Swapping residues in a nanobody against glyoxalase

The target is a glyoxalase from an Oscillospiraceae bacterium: MKLKSVLIVVKDIEKSRKFYHDLFGIDLVLDNDGNMILTEGLVLQDERIWKNFLGKDIVSKSNSCELYFEEQDIEAFIEKLERMYPNIEYVNRLMTHSWGQRVIRFYDLDGNLIEVGTPV

The starting nanobody, numbered sequentially rather than by an antibody scheme, is: QVQLAESGGGLVQAGGSLRLSCAASGRDANVNIDGWFRQAPGKERDFVAGIDPSRFKRYYADSVKGRFTITRDNYKNTLYLQMDSLKPEDTAVYYCKGYELDEELGEYYDVWGQGTLVTVSS

Co-folded model of the target and the binder:
Amino acid sequence: MKLKSVLIVVKDIEKSRKFYHDLFGIDLVLDNDGNMILTEGLVLQDERIWKNFLGKDIVSKSNSCELYFEEQDIEAFIEKLERMYPNIEYVNRLMTHSWGQRVIRFYDLDGNLIEVGTPV
Amino acid sequence: QVQLAESGGGLVQAGGSLRLSCAASGRDANVNIDGWFRQAPGKERDFVAGIDPSRFKRYYADSVKGRFTITRDNYKNTLYLQMDSLKPEDTAVYYCKGYELDEELGEYYDVWGQGTLVTVSS
Repeated sequence: MKLKSVLIVVKDIEKSRKFYHDLFGIDLVLDNDGNMILTEGLVLQDERIWKNFLGKDIVSKSNSCELYFEEQDIEAFIEKLERMYPNIEYVNRLMTHSWGQRVIRFYDLDGNLIEVGTPV
Repeated sequence: QVQLAESGGGLVQAGGSLRLSCAASGRDANVNIDGWFRQAPGKERDFVAGIDPSRFKRYYADSVKGRFTITRDNYKNTLYLQMDSLKPEDTAVYYCKGYELDEELGEYYDVWGQGTLVTVSS
């Protein structure tokens, strides 16, 4: 059994495509009009379509899952993040674990939780 | 303020063992205890061991690999350091470390224990 994809729900799919490209270098693979398959198994899904399909509300900032990315130069990443998305909402600003790994946590444009940490 | 308390230090002969414990005050304290450090006389505080419960990974300084074991009891919010095959160069004050999130500021703050002395005699 293989994990094939992770789907995240977004309000503006083109802005989210740009967001993930700008920050993480994730590229578009296939645009299915309200559903975008990106590299790394990430799928962007239009919220209105998904809400109608599931018959359930979409909960922003649920904190029930997290996307984790590794970045060697986390200070340069933070500088880019704040320059390109100055209204980004942190969950925690830069901290250092006892073993030396440095991490931040923030929400994407739609309240999906992201962690970025230095390689271990 | 939240405080961490180390215990289990003492005097031991080379080749011996000690087990250190570290606990936070109160079960509902918002402190994640994740690491051990030590400070020998006249030296800076050095990393000894750490544990990442979210990724199920343990980290050790090269000087203690194979001799020390870090564990955590999440129910008791207690961190342990089992120290085996102790050497005189392990003599130091041992500190546990955690961190606490200030949810309003979105900043983690380090929280340190008071230290427990370990003396390894030849």

All structures here, and all verdicts on whether a swap helps, hurts or preserves binding, are computed rather than measured.

Carrying K57R and G106A, the complex is predicted to be more stable than the starting one. Nanobody position 57 only grazes target V120 either way. In CDR3, position 106 keeps its backbone-to-backbone hydrogen bond with target R93, and the new methyl group rests against target Y90. That is a plausible source of the gain, though the swaps come together. This mutant becomes the parent, the design on which further swaps are made.

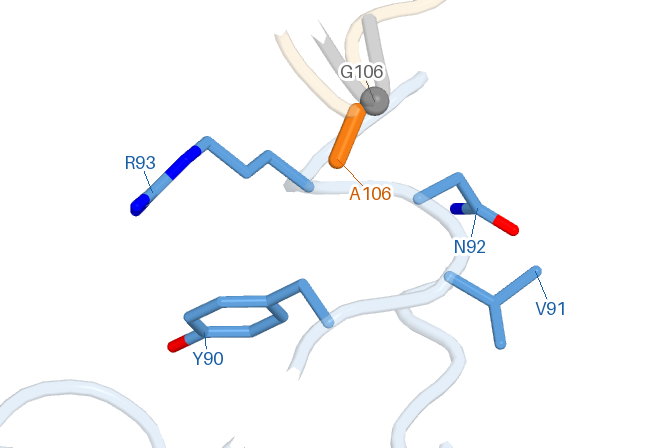
G106A beside target Y90, V91, N92 and R93, with the old residue in gray, the new in orange and the target in blue. Dashes in these pictures mark polar contacts in a single prediction; the description keeps to bonds found in a majority of the models.

Relative to the parent, I33P and L101I make the predicted interaction weaker. Nanobody L101 lies against target N92, whereas isoleucine, branching closer to the backbone, only brushes V91 and N92. Nanobody Y108 also shifts from target N92 to L94 and the T96 backbone. Position 33 makes no lasting contact, though proline could reshape CDR1. Neither swap is kept.

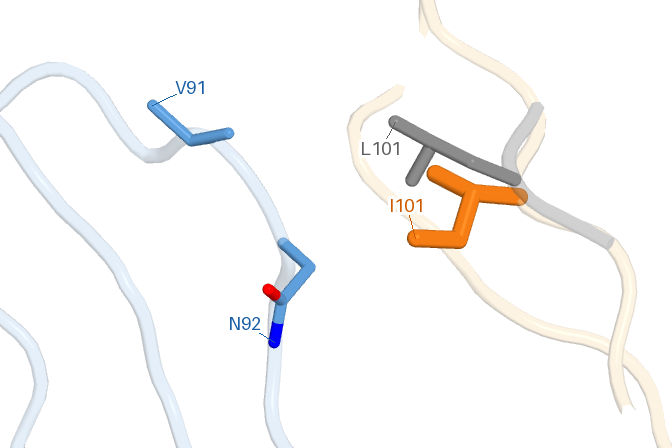
L101I beside target V91 and N92.

For the P53A and E107D mutant, predicted affinity declines. Nanobody position 53 stays off the target. E107 in CDR3 leans on target R93, and aspartate loses that contact despite having the same charge, which suggests that reach matters here. The parent stays.

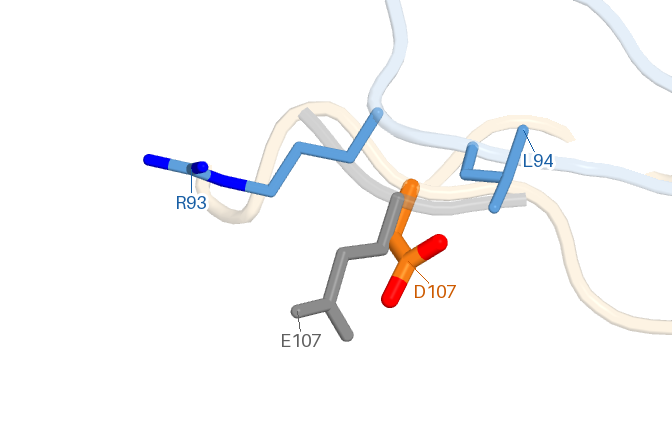
E107D beside target R93 and L94.

With N32D and P53A, the modelled complex appears more stable than the parent. Neither position, in CDR1 and CDR2 respectively, steadily touches the target before or after. Elsewhere, nanobody Y99 settles against target T96 and gains hydrogen bonds to the backbone of T96 and S98. The effect may be indirect, as the contacts do not show how either swap causes it. Both carry forward.

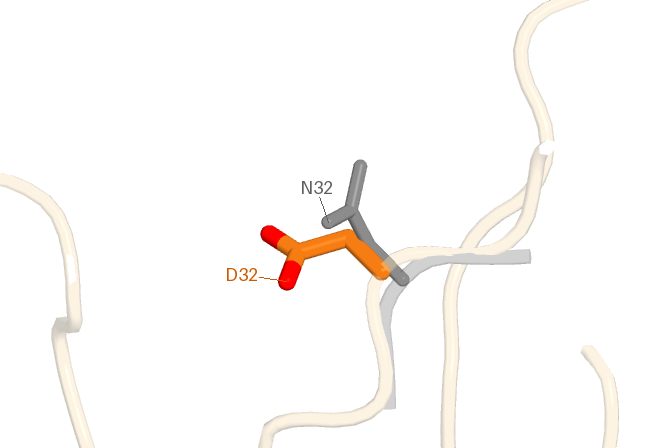
N32D, with no target residue close enough to draw.

Y99R and L101P make the predicted interaction much weaker than the parent's. Nanobody Y99 lies along target M95 to H97 and hydrogen-bonds to T96 and S98. Arginine keeps the M95 contact and bonds to H97, while nanobody D34 loses its own bond to that histidine. Proline at 101 gives up target N92 and may constrain CDR3. Either swap could be responsible, and both are dropped.

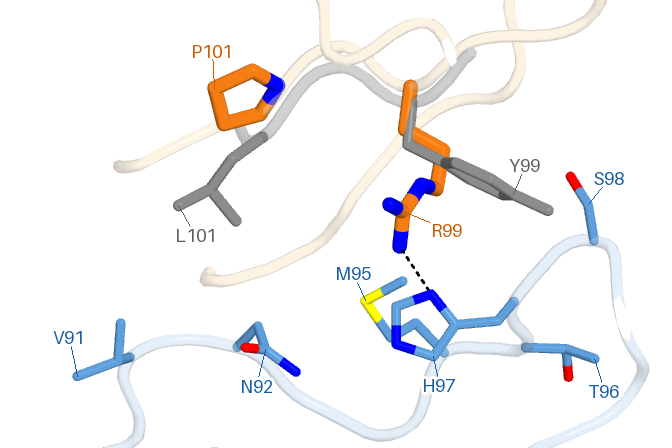
Y99R and L101P beside target V91, N92 and M95 to S98.

For the R57P, L101S and Y108G mutant, computed affinity falls. All three positions lose touch with the target. Nanobody L101 and Y108 together cover target N92 and M95, and serine and glycine probably lack the bulk to do so. The faint contact between position 57 and target V120 seems a smaller loss. The parent is unchanged.

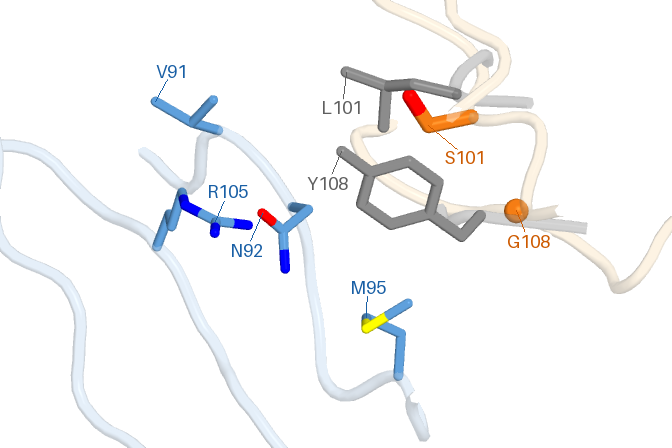
Y108G and L101S beside target V91, N92, M95 and R105.

Carrying R57M, L101T and A106G, the complex is predicted to be far less stable than the parent. Threonine still reaches target N92, but glycine gives up target Y90 and methionine leaves V120. Nanobody Y99 also loses its bonds to the target backbone. Several modest losses may be adding up, and the mutant is set aside.

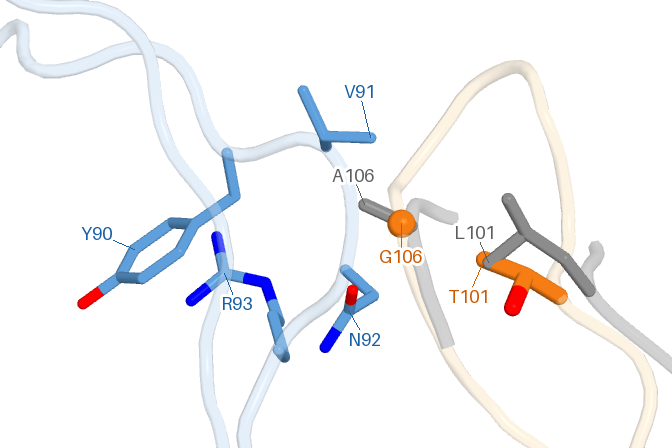
A106G and L101T beside target Y90 to R93.

Relative to the parent, Y59G and L105T weaken the modelled interaction. The ring of Y59 in CDR2 sits against target W99 and V120, and glycine leaves nothing to cover those hydrophobic side chains. New contacts, including a bond from the nanobody's T105 backbone to target R93 and a closer fit of nanobody R57 against V120, apparently do not compensate. Neither swap is kept.

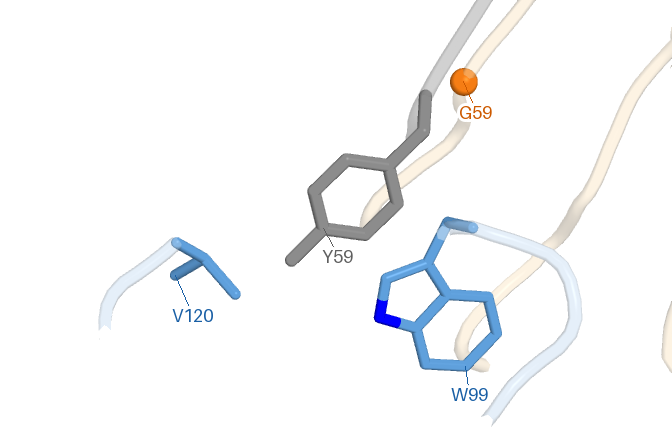
Y59G beside target W99 and V120.

For the Y59H and Y99V mutant, predicted affinity holds steady. Histidine preserves the contacts with target W99 and V120, so a smaller ring seems adequate at 59. Valine at 99 touches only target M95 and loses the tyrosine's hydrogen bonds, while nanobody K97 picks up a bond to target S98. The tyrosine may matter less than its contacts suggest. With no gain, the parent stays.

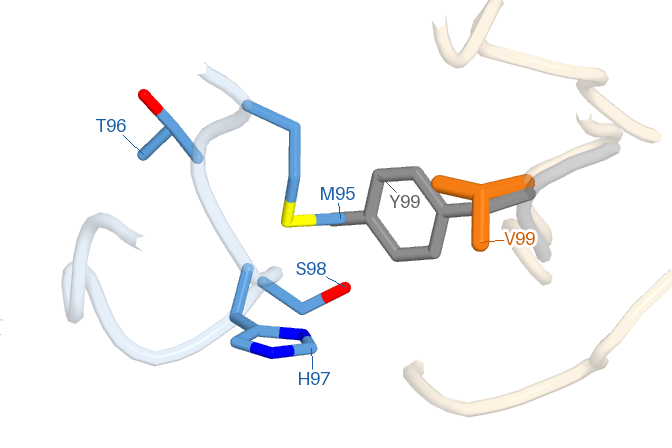
Y99V beside target M95 to S98.

With S54T, E103T and A106G, the modelled complex appears less stable than the parent. Nanobody positions 54 and 103 have no regular partner on the target in either form. Glycine at 106 keeps the backbone bond to target R93 but again loses Y90, making the missing methyl group the likeliest explanation. The swaps are discarded.

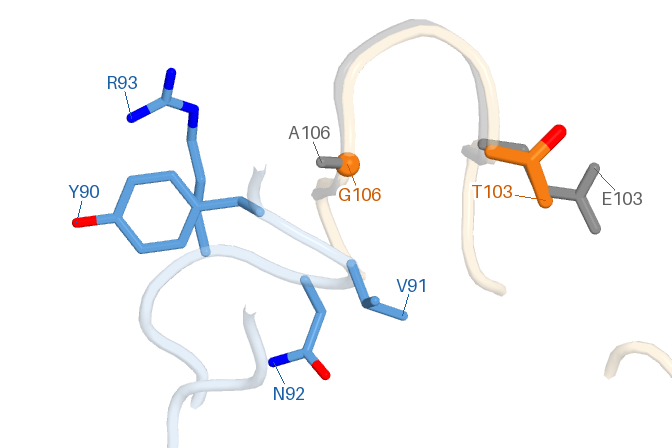
A106G and E103T, with target Y90 to R93.

Against the parent, F56G, R57K and Y99N make the predicted interaction stronger. Nanobody position 56 stays clear of the target, and the restored lysine at 57 just skims V120. Asparagine at 99 retains only target M95, but nanobody D34 now bonds to the backbone of target S98, and nanobody K97 to that of T96. A smaller residue at 99 may give these neighbours room, or glycine may relax CDR2. All three swaps enter the new parent.

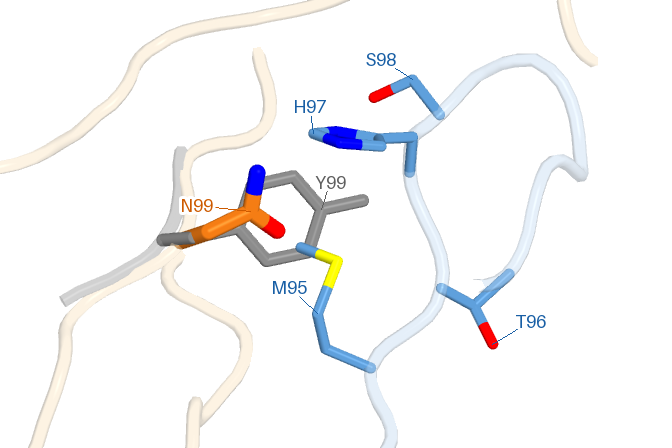
Y99N beside target M95 to S98.

For the D34G and G50N mutant, predicted affinity drops sharply. D34 in CDR1 hydrogen-bonds to target H97 and S98 and nestles against W99, all of which glycine forfeits. Asparagine at 50 reaches S98 and W99 itself, but nanobody F47 loses W99 and R55 loses its salt bridge to target E66. Removing the aspartate and crowding its surroundings may both hurt. The parent stands.

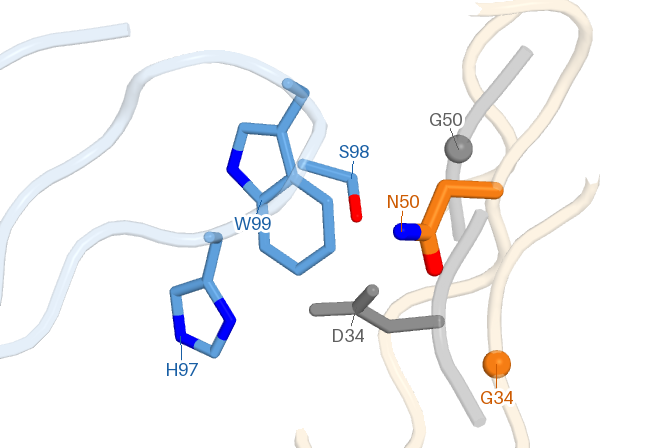
D34G and G50N beside target H97, S98 and W99.

Carrying D34K, G35R and S54Y, the complex is predicted to be far less stable than the parent. No reliable binding arrangement emerges, so the new contacts cannot be read. In the parent, nanobody D34 and G35 face target S98, and two long, positive side chains probably cannot fit there. S54 lies at the edge of target R105, where tyrosine's effect is unknown. Nothing carries forward.

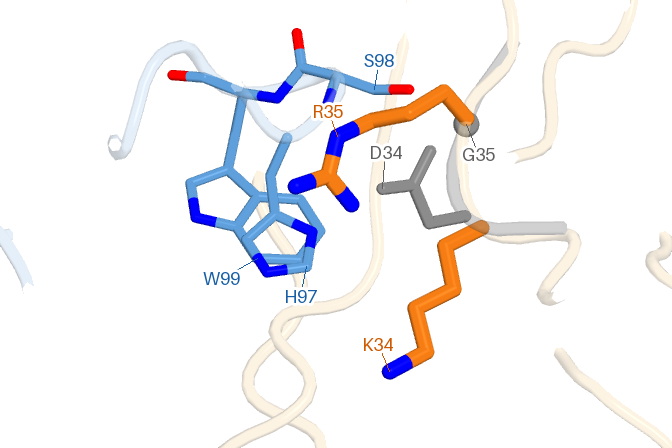
D34K and G35R laid onto the parent's pose, beside target H97, S98 and W99.

Relative to the parent, G50W and N99H make the computed interaction much weaker. Histidine at 99 keeps the contact with target M95. Tryptophan at 50 presses against target S98 and W99 and bonds to S98, while nanobody D34 loses its hydrogen bonds to H97 and S98. As with asparagine, a side chain at 50 seems to add contacts at the expense of better ones. Both swaps are dropped.

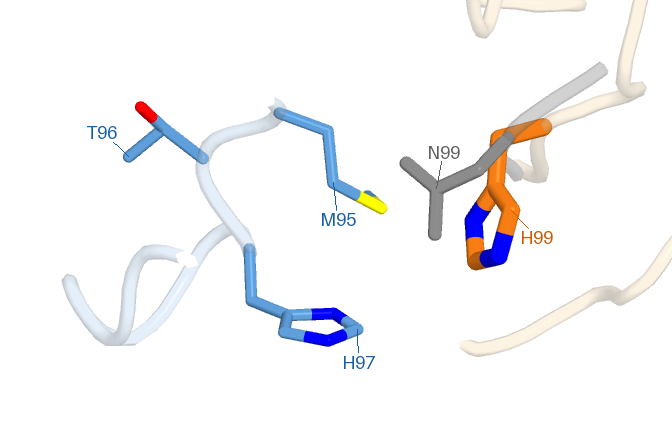
N99H beside target M95, T96 and H97.

For the L105S, A106G and E107D mutant, modelled affinity declines. Nanobody position 105 remains at the fringe of target R93, glycine loses target Y90, and the shorter acid at 107 now scarcely reaches R93. The latter two changes echo earlier losses, though their shares cannot be separated. The parent is retained.

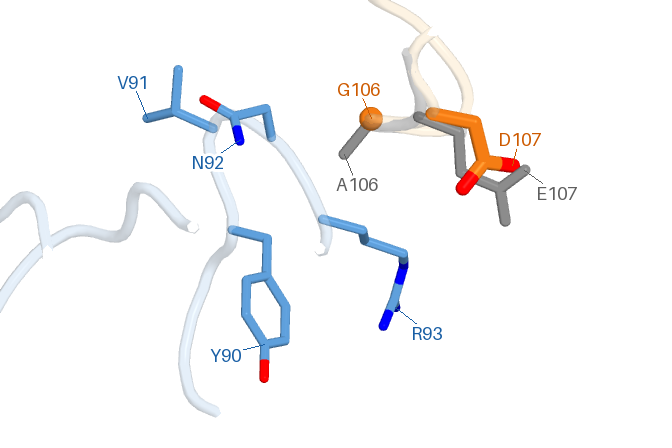
A106G and E107D beside target Y90 to R93.

With R55N and L101W, the predicted complex appears far less stable than the parent. R55 in CDR2 forms salt bridges with target E66 and E115 and lies against Y68. Short, neutral asparagine does none of this, which probably explains much of the drop. Tryptophan at 101 still meets target N92, but nanobody A106 comes away from Y90, so the added bulk may also cost something. Neither swap stays.

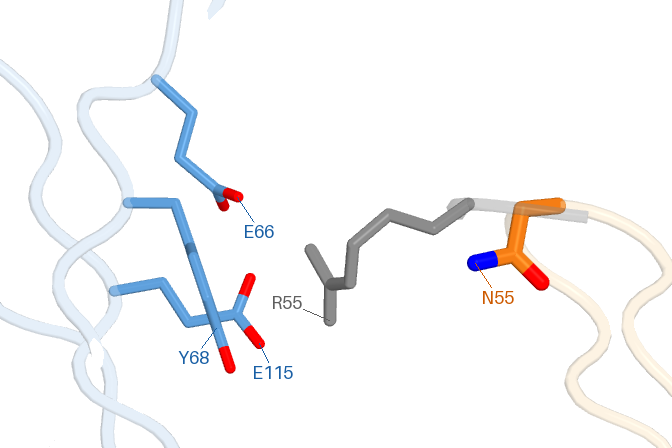
R55N beside target E66, Y68 and E115.

G35N and A106S leave the predicted interaction much weaker than the parent's. Each adds a hydrogen bond, asparagine to target S98 and serine to the backbone of target Y90. However, nanobody D34 loses its bonds to H97 and S98, and the alanine's nonpolar contact with Y90 is gone. The asparagine may be displacing its neighbour from the target. The mutant is set aside.

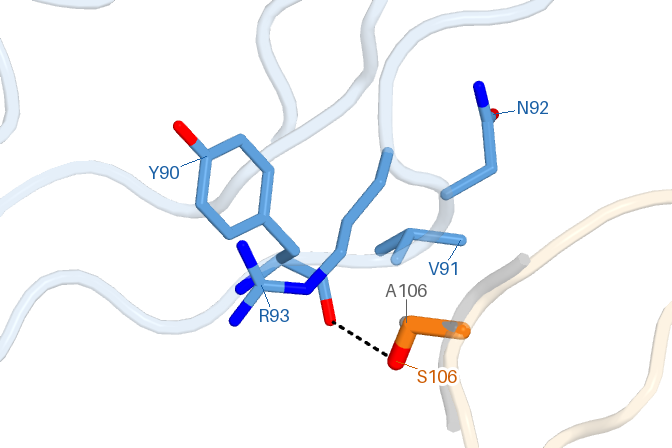
A106S beside target Y90 to R93.

For the A53P and S54R mutant, computed affinity is about unchanged. The restored proline at 53 does not engage the target. Arginine at 54 brings a positive charge close to target R105, while the backbone of nanobody G35 gains a bond to target S98. These effects may cancel, or both may be small. The parent stays.

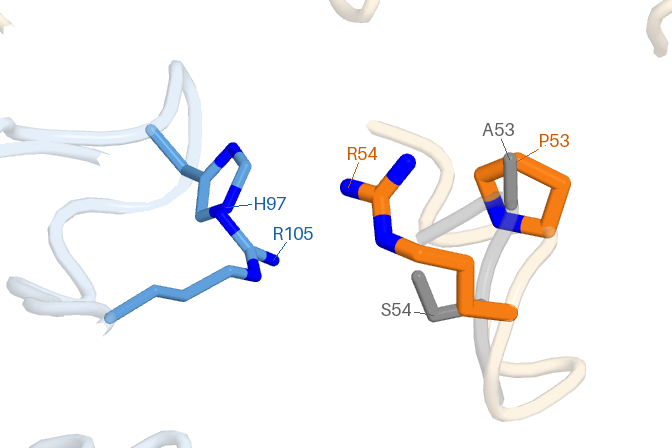
S54R and A53P, with target H97 and R105.

The best design overall carries N32D, P53A, F56G, Y99N and G106A, with position 57 back at its original lysine. It is predicted to bind far better than the starting nanobody, and its sequence is: QVQLAESGGGLVQAGGSLRLSCAASGRDANVDIDGWFRQAPGKERDFVAGIDASRGKRYYADSVKGRFTITRDNYKNTLYLQMDSLKPEDTAVYYCKGNELDEELAEYYDVWGQGTLVTVSS

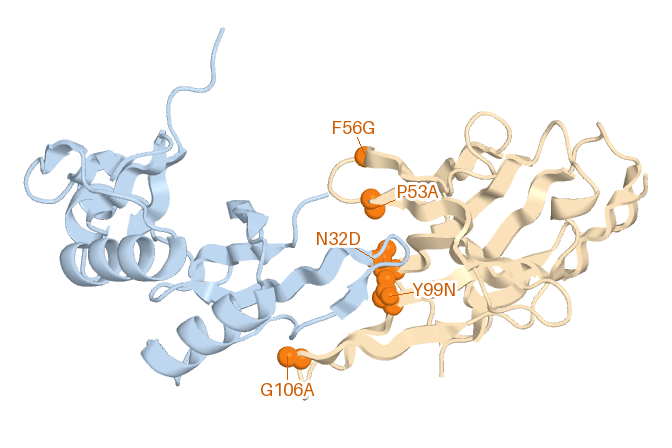
The final complex, with the target in pale blue, the nanobody in pale orange and side chains that differ from the start as orange spheres.

The predictions favor a binder that holds the target's H97, S98 and W99 with a short, acidic side chain, D34, supported by the aromatic F37 and F47 and by D52. They favor glycine at nanobody positions 35 and 50, since every mutant with a side chain at either fares much worse, even when it adds a hydrogen bond. Position 59 appears to need a ring, tyrosine or histidine, against target W99 and V120. The target's acidic E66 and E115 call for the long, positive side chain of nanobody R55.

In CDR3, the predictions favor alanine at 106 against target Y90, with its backbone bonded to R93, and the longer acid, glutamate, at 107. Leucine at 101 and tyrosine at 108 cover target N92 and M95. Position 99 can be smaller than tyrosine, with asparagine touching target M95 while nanobody K97 bonds to the T96 backbone. Nanobody D32, A53 and G56 accompany gains without steady contacts of their own, so their roles remain unexplained.

Because every mutant combines swaps, these preferences are inferences. Together they argue against trimming the side chains that carry the interface, and against adding bulk or new hydrogen bonds that pull nanobody D34 away from its partners.